The surface this nanobody covered was mostly one face of a helix, with the strand and loops beside it, on an IrrE N-terminal-like domain-containing protein from Oscillospiraceae. All structures and effects on binding here were computed, not measured.

Target sequence: MDATSLLVELYCQAYADGISVFSRYPVGELGAATIEMNGRYAVFIDDEQFGTAADELCALAHECGHVHTGATHAVASPYDLIERHEYRADRWAIHQLLPPERLQKALGSGGECWQLAEELGLPQHFICKAIDLYRAEGRLQ

Starting nanobody, numbered sequentially rather than by an antibody scheme: QVQLVESGGGLVQAGGSLRLSCAASGSTSGFLSMGWYRQAPGKQRELVAAIVGEGAIVYADSVKGRFTLSRDNAKNTVYLQMNSLKPEDTAVYYCNVVGDGEYWGQGTQVTVSS

Predicted structure:
């Protein structure tokens, strides 16, 4: 499934999960942001800031990761806690978009992150993060 | 039960324009997404553009900037304005609507000559 189709599915999933998604919303340099409002979660995304569907997909998945993981552990902002929230959001996004089985299959064809990025239709930096994550977790052979 | 009526396909020169429309009618309470897919001979069906929920619009990278998707909520109709058409855009274009179920149009041929 290509990045464009995954993006539609993720928007649909967010809507079905009761997440308020505000597209074409200017959020400054961030391009995307997540906040809690009245016990519900809102995701703001300035889709015009992303050059490809793949970049937008990864941005949306990361923000949805904050909803899934970060809201249950909302804390005042020591730097160490912010880094842990970002790590958990990234981990959620990686599992959502690139299950370890899908990455393992692509690695069986061989190649470097840029070749896998072309094969999988995801940004190179996202592929590299996924490889590092799954190797640290012992989920790649 | 939802019925989809597609129109607007045809033959056009490269660089030209076409406007596709898809009107949804029937007894559904609302739509999660509405949009267009296309399939060229020997290729898999691919998403062209879709509107999701309250108005998030997704475009395939190959059409972004050239195609514009819009929706008339009063008529339950989605439009695809296709500008700067290329021979690579030649395909059968299918309307897709998702609500209580998933519905597909019969397809309309778009042919772009060089």
């Amino acid at each position: 499934m290509d990045a464009t189709s995954l993006l539609v599915e993720l928007y649909c999933q967010a809507y079905a999960d009761g997440i308020s998604v505000f597209s074409r919303y200017p959020v400054g340099e961030l391009g995307a942001a997540t906040i809690e409002m009245n016990g519900r979660y809102a995701v703001f995304i300035d889709d015009e800031q992303f050059g490809t569907a793949a970049d937008e997909l990864c941005a949306l998945a990361h923000e949805c990761g904050h909803v899934h993981t970060g809201a249950t552990h909302a804390v005042a902002s020591p730097y160490d806690l912010i880094e842990r929230h970002e790590y958990r959001a990234d981990r959620w996004a990686i599992h959502q978009l690139l299950p370890p089985e899908r990455l393992q299959k692509a690695l069986g064809s061989g190649g470097e992150c840029w070749q896998l990025a072309e094969e999988l239709g995801l940004p190179q930096h996202f592929i590299c993060k996924a490889i590092d994550l799954y190797r640290a977790e012992g989920r790649l052979q | 039960q939802v019925q989809l009526v597609e129109s607007g396909g045809g033959l056009v020169q490269a660089g030209g324009s076409l406007r596709l429309s898809c009107a949804a009618s029937g007894s559904t309470s609302g739509f999660l997404s509405m949009g267009w897919y296309r399939q060229a001979p020997g290729k898999q069906r691919e998403l062209v553009a879709a509107i999701v929920g309250e108005g998030a619009i997704v475009y395939a990278d190959s059409v972004k900037g050239r195609f514009t998707l819009s929706r008339d909520n009063a008529k339950n109709t989605v439009y695809l304005q296709m500008n700067s058409l290329k021979p690579e855009d030649t395909a059968v274009y299918y309307c897709n609507v998702v609500g209580d179920g998933e519905y597909w149009g019969q397809g309309t041929q778009v042919t772009v000559s060089s």

The binder's L32 in CDR1, framework L47, and V52, A56 and V58 in CDR2 lay along the target helix bearing T4, L7, V8, Y11, C12 and Y15. Each candidate was made from the baseline, the best design up to that point.

The first swap, V58Y, replaced a valine nestled against target L7, V8 and Y11. Predicted binding showed a large loss relative to the baseline. No reliable pose emerged, perhaps because a phenol ring was too bulky for that hydrophobic patch.

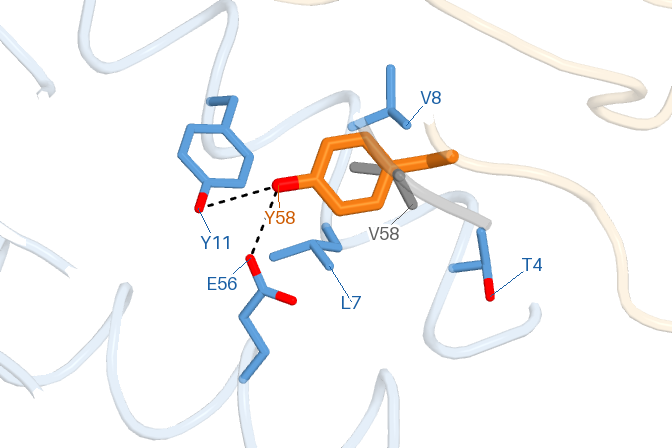
V58Y beside target L7, V8 and Y11, with the old side chain gray, the new one orange and target residues blue. In every panel, a dashed line is a polar contact in that particular model; a bond that most other predictions lack is treated as absent in the text.

G53R and V58F changed the same valine and a CDR2 glycine that grazed target Y15. With both built in, the target was predicted to find the binder a far looser partner. The complex became uncertain; a ring at 58 was again a suspect, though the arginine could have contributed.

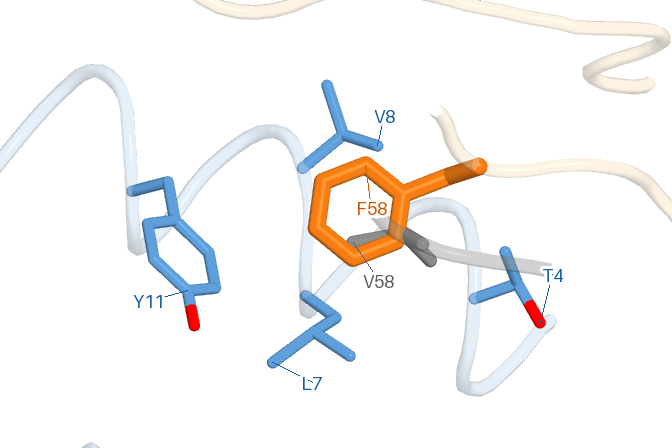
V58F beside target L7, V8 and Y11.

I57D and V58L altered the valine and its neighbour, an isoleucine resting on target R24. Benchmarked against the baseline, this candidate ranked far lower for computed binding. Aspartate can pair with arginine, but there was no dependable pose to show it, and the two effects could not be separated.

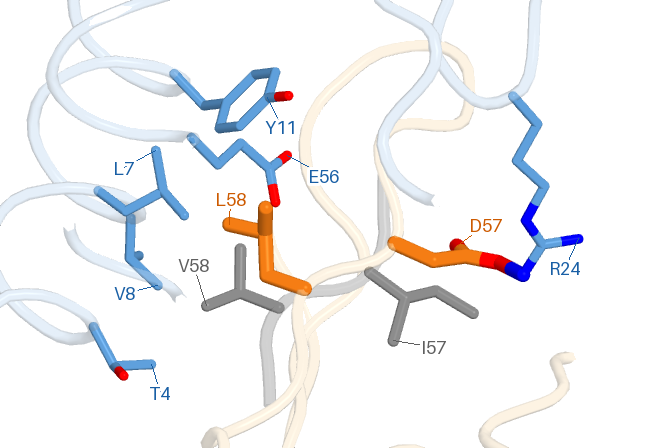
V58L and I57D with target L7, V8, Y11 and R24.

Next, V58F came with S33A, at a CDR1 serine that just reached target C12. Modelled affinity was much lower than the baseline's. The binder could not be placed with confidence, plausibly from crowding at 58, although neither swap was isolated.

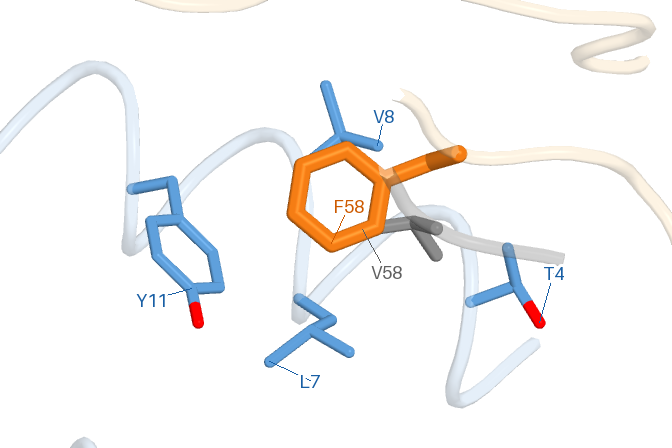
V58F with target T4, L7, V8 and Y11.

A50F and V52W enlarged a CDR2 alanine that brushed target V8 and a valine seated on target Y11 and C12. The result was a steep drop in predicted binding. There was no convincing pose, and I suspected that the added rings held the loop off the helix.

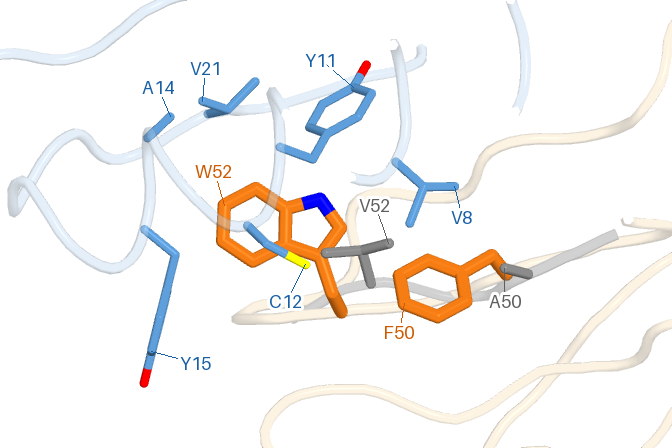
V52W and A50F among target V8, Y11, C12 and Y15.

V52W was then tried alone, at that same contact with target Y11 and C12. It made the binder a much looser partner in the prediction. The tryptophan was thus enough to unsettle the pose, probably because an indole could not fit where valine had.

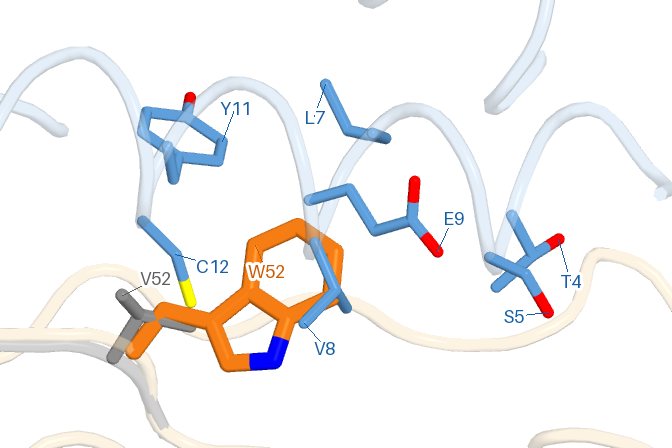
V52W, laid onto the earlier design's pose, near target V8, Y11 and C12.

I57V trimmed one carbon from the side chain lying on target R24. It ranked about level with the baseline for computed binding and was not kept. The valine only skimmed target S23, R24 and D47, suggesting that this position tolerated lighter contact.

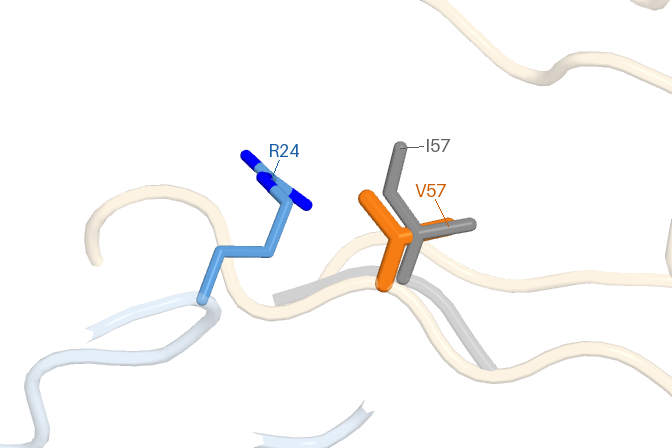
I57V next to target R24.

G55Y and A56W replaced a CDR2 glycine at the fringe of target S23 and R24 and an alanine set against target Y11. Expected affinity fell far below the baseline's. No trustworthy pose remained; this turn may have run too close to the target for one or both rings.

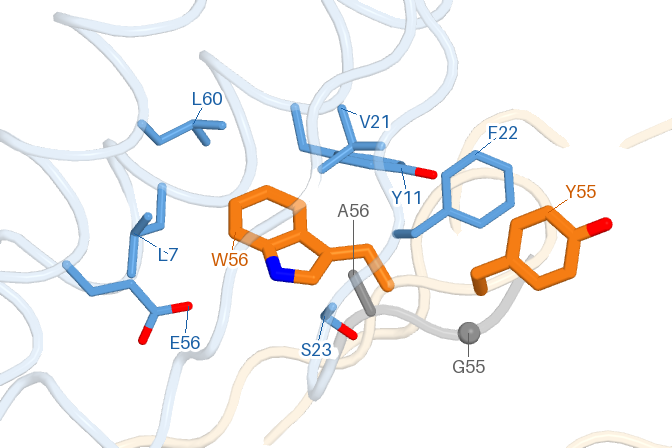
A56W and G55Y near target Y11, V21, F22 and S23.

L32K and G53P changed a leucine leaning on target C12 and Y15 and the glycine that grazed the same tyrosine. Predicted binding showed a gain, and the pair became the baseline. K32 scarcely reached target C12, but P53 took over the packing on C12 and Y15. Binder V52 shifted from target C12 to V8, while binder E54 met target S20 and hydrogen-bonded to the V21 backbone. Proline may have stiffened CDR2 while adding nonpolar surface, but the credit belonged to the pair.

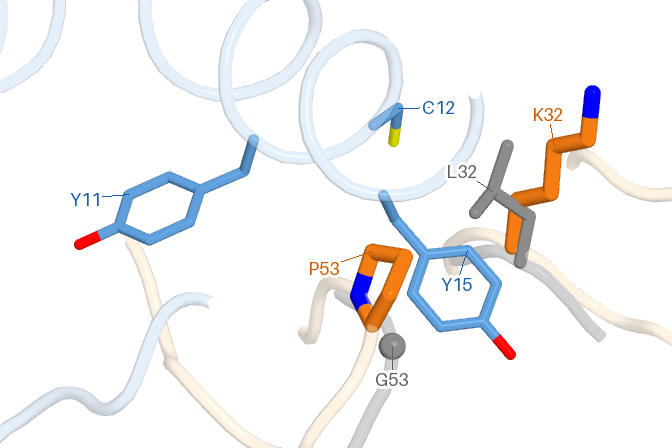
G53P and L32K beside target Y11, C12 and Y15.

K32D and E54I replaced that lysine, on the edge of target C12, and the glutamate touching target Y15, S20 and the V21 backbone. The target was predicted to find this a far looser partner. The pose was uncertain. Isoleucine's side chain cannot hydrogen-bond, a possible cause, though the charge reversal at 32 was another.

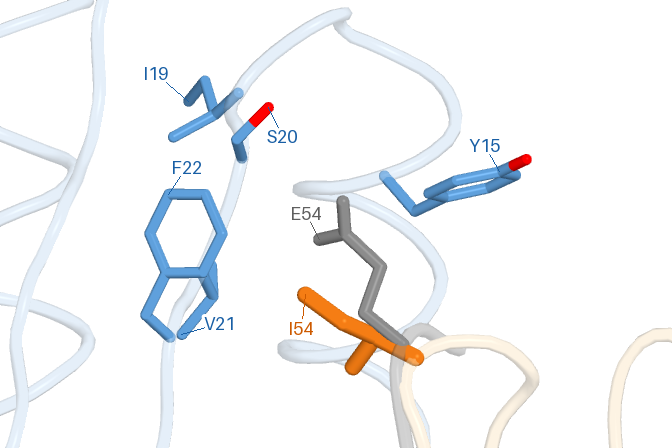
E54I, laid onto the earlier design's pose, near target Y15, S20 and V21.

A50E and V52P changed the alanine brushing target V8 and the valine now on target V8 and Y11. Against the baseline, they ranked far lower for modelled binding. No reliable complex formed; burying a charge or constraining the backbone with proline could each have been costly.

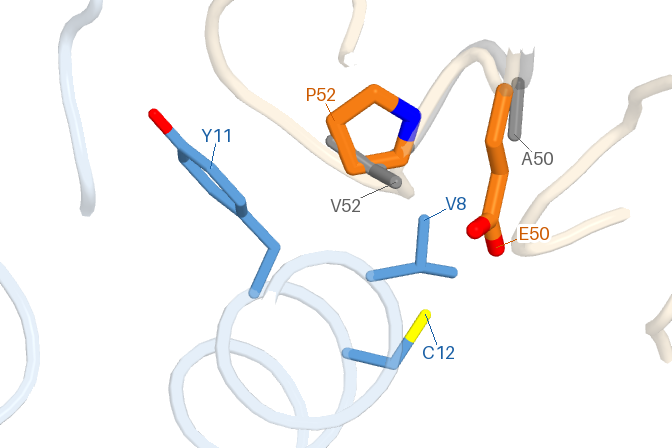
V52P and A50E, laid onto the earlier design's pose, with target V8, Y11 and C12.

E54Q and I57G neutralized the glutamate on target Y15, S20 and V21 and removed an isoleucine side chain that now only grazed target D47. Predicted affinity was lower than the baseline's. Q54 hydrogen-bonded to the backbone of target I19 and V21, but no longer lay against S20, and binder P53 lost its packing on target C12. A flexible glycine might have outweighed the added hydrogen bonding.

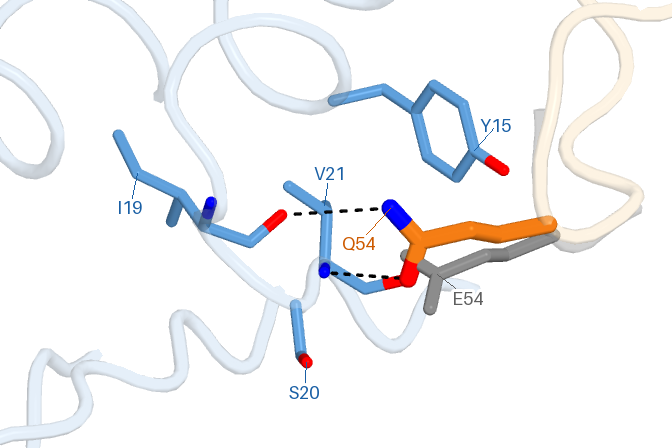
E54Q with target Y15, I19, S20 and V21.

T28L changed a CDR1 threonine that had no consistent contact with the target. Computed binding improved, and the swap joined the baseline. The leucine made no lasting contact either. Binder V52 regained target C12, but the contacts did not really explain the gain.

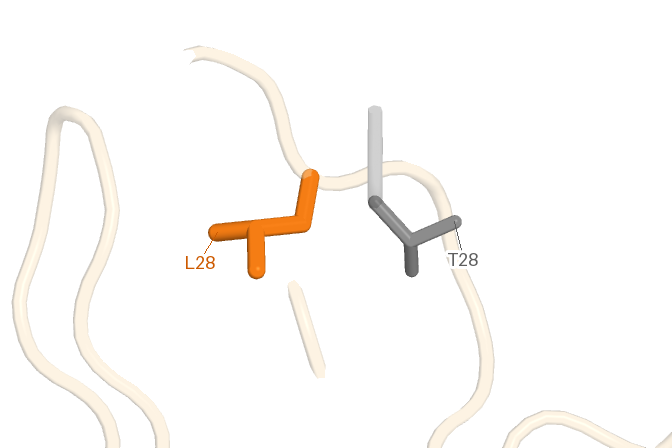
T28L, with no target residue close enough to draw.

G55K put a long, charged side chain on the glycine bordering target S23 and R24. This made for a looser predicted partner. The lysine found nothing steady to hold, and I inferred that the turn preferred glycine's backbone freedom.

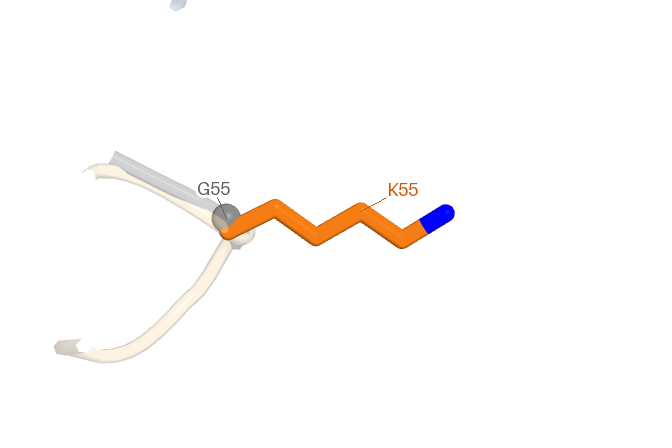
G55K, with no target residue near enough to show.

V58L was tried alone, at the valine on target L7, V8 and Y11. It ranked below the baseline for predicted binding. Leucine touched the same residues, but binder V52 came off target C12, as though even modest extra bulk had nudged the loop.

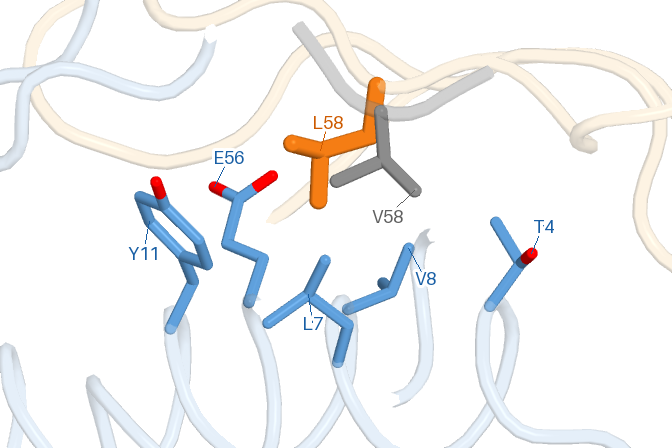
V58L against target L7, V8 and Y11.

E54Q was paired with I57L; the glutamate lay on target Y15 and hydrogen-bonded to S20 and the V21 backbone, while the isoleucine just reached target R24. Modelled affinity was higher than the baseline's, and both swaps were kept. Q54 stayed against target Y15 and S20 and bonded to the I19 and V21 backbone, as suits an amide that both donates and accepts hydrogen bonds. L57 settled on target R24, and binder K64 gained a salt bridge to target E56. The contrast with E54Q plus I57G pointed to position 57, although that candidate had also lacked T28L.

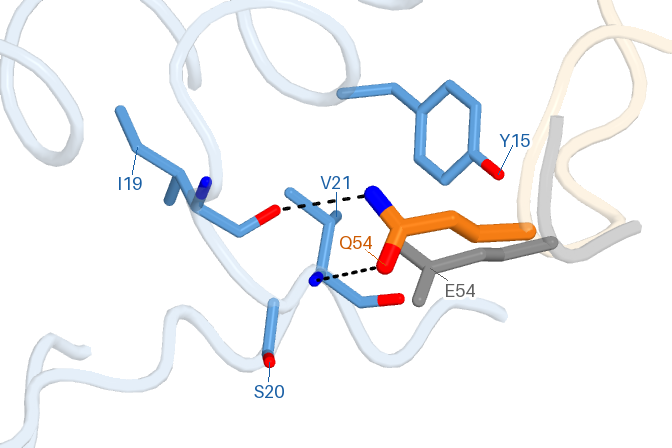
E54Q beside target Y15, I19, S20 and V21.

That candidate was the best overall, carrying T28L, L32K, G53P, E54Q and I57L. It ranked far above the start for predicted binding, with a confidently modelled interface.

Final sequence: QVQLVESGGGLVQAGGSLRLSCAASGSLSGFKSMGWYRQAPGKQRELVAAIVPQGALVYADSVKGRFTLSRDNAKNTVYLQMNSLKPEDTAVYYCNVVGDGEYWGQGTQVTVSS

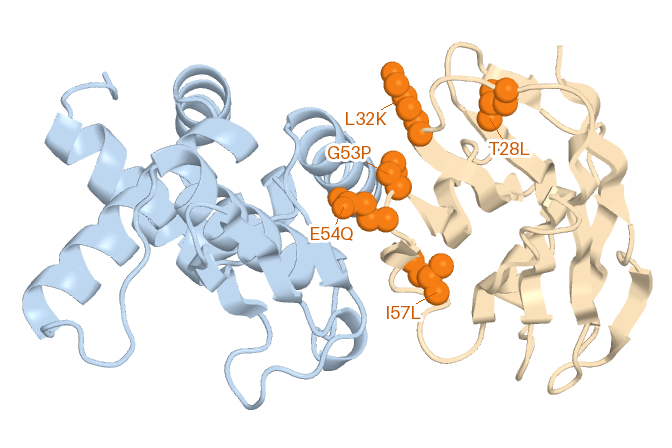
The whole final complex, with the target pale blue, the binder pale orange and side chains that differ from the start as orange spheres.

For this target, the predictions favored a binder whose CDR2 fitted closely against the helix through compact nonpolar side chains: V52, A56 and V58 around target L7, V8 and Y11, and P53 on target C12 and Y15. Beside these, they favored a polar residue at 54 able to bond to the target backbone, glycine at 55, whose backbone bonded to target R24, and an aliphatic residue at 57 along that arginine. The framework completed the interface, with L47 on target T4, D61 on target T52 and A53, and K64 reaching target D47, F50 and E56. The predictions disfavored extra bulk at binder positions 52 and 58 and lysine at 55. On the weaker evidence of paired swaps, they also disfavored a ring or charge at 50, proline at 52, isoleucine at 54, rings at 55 and 56, and aspartate or glycine at 57.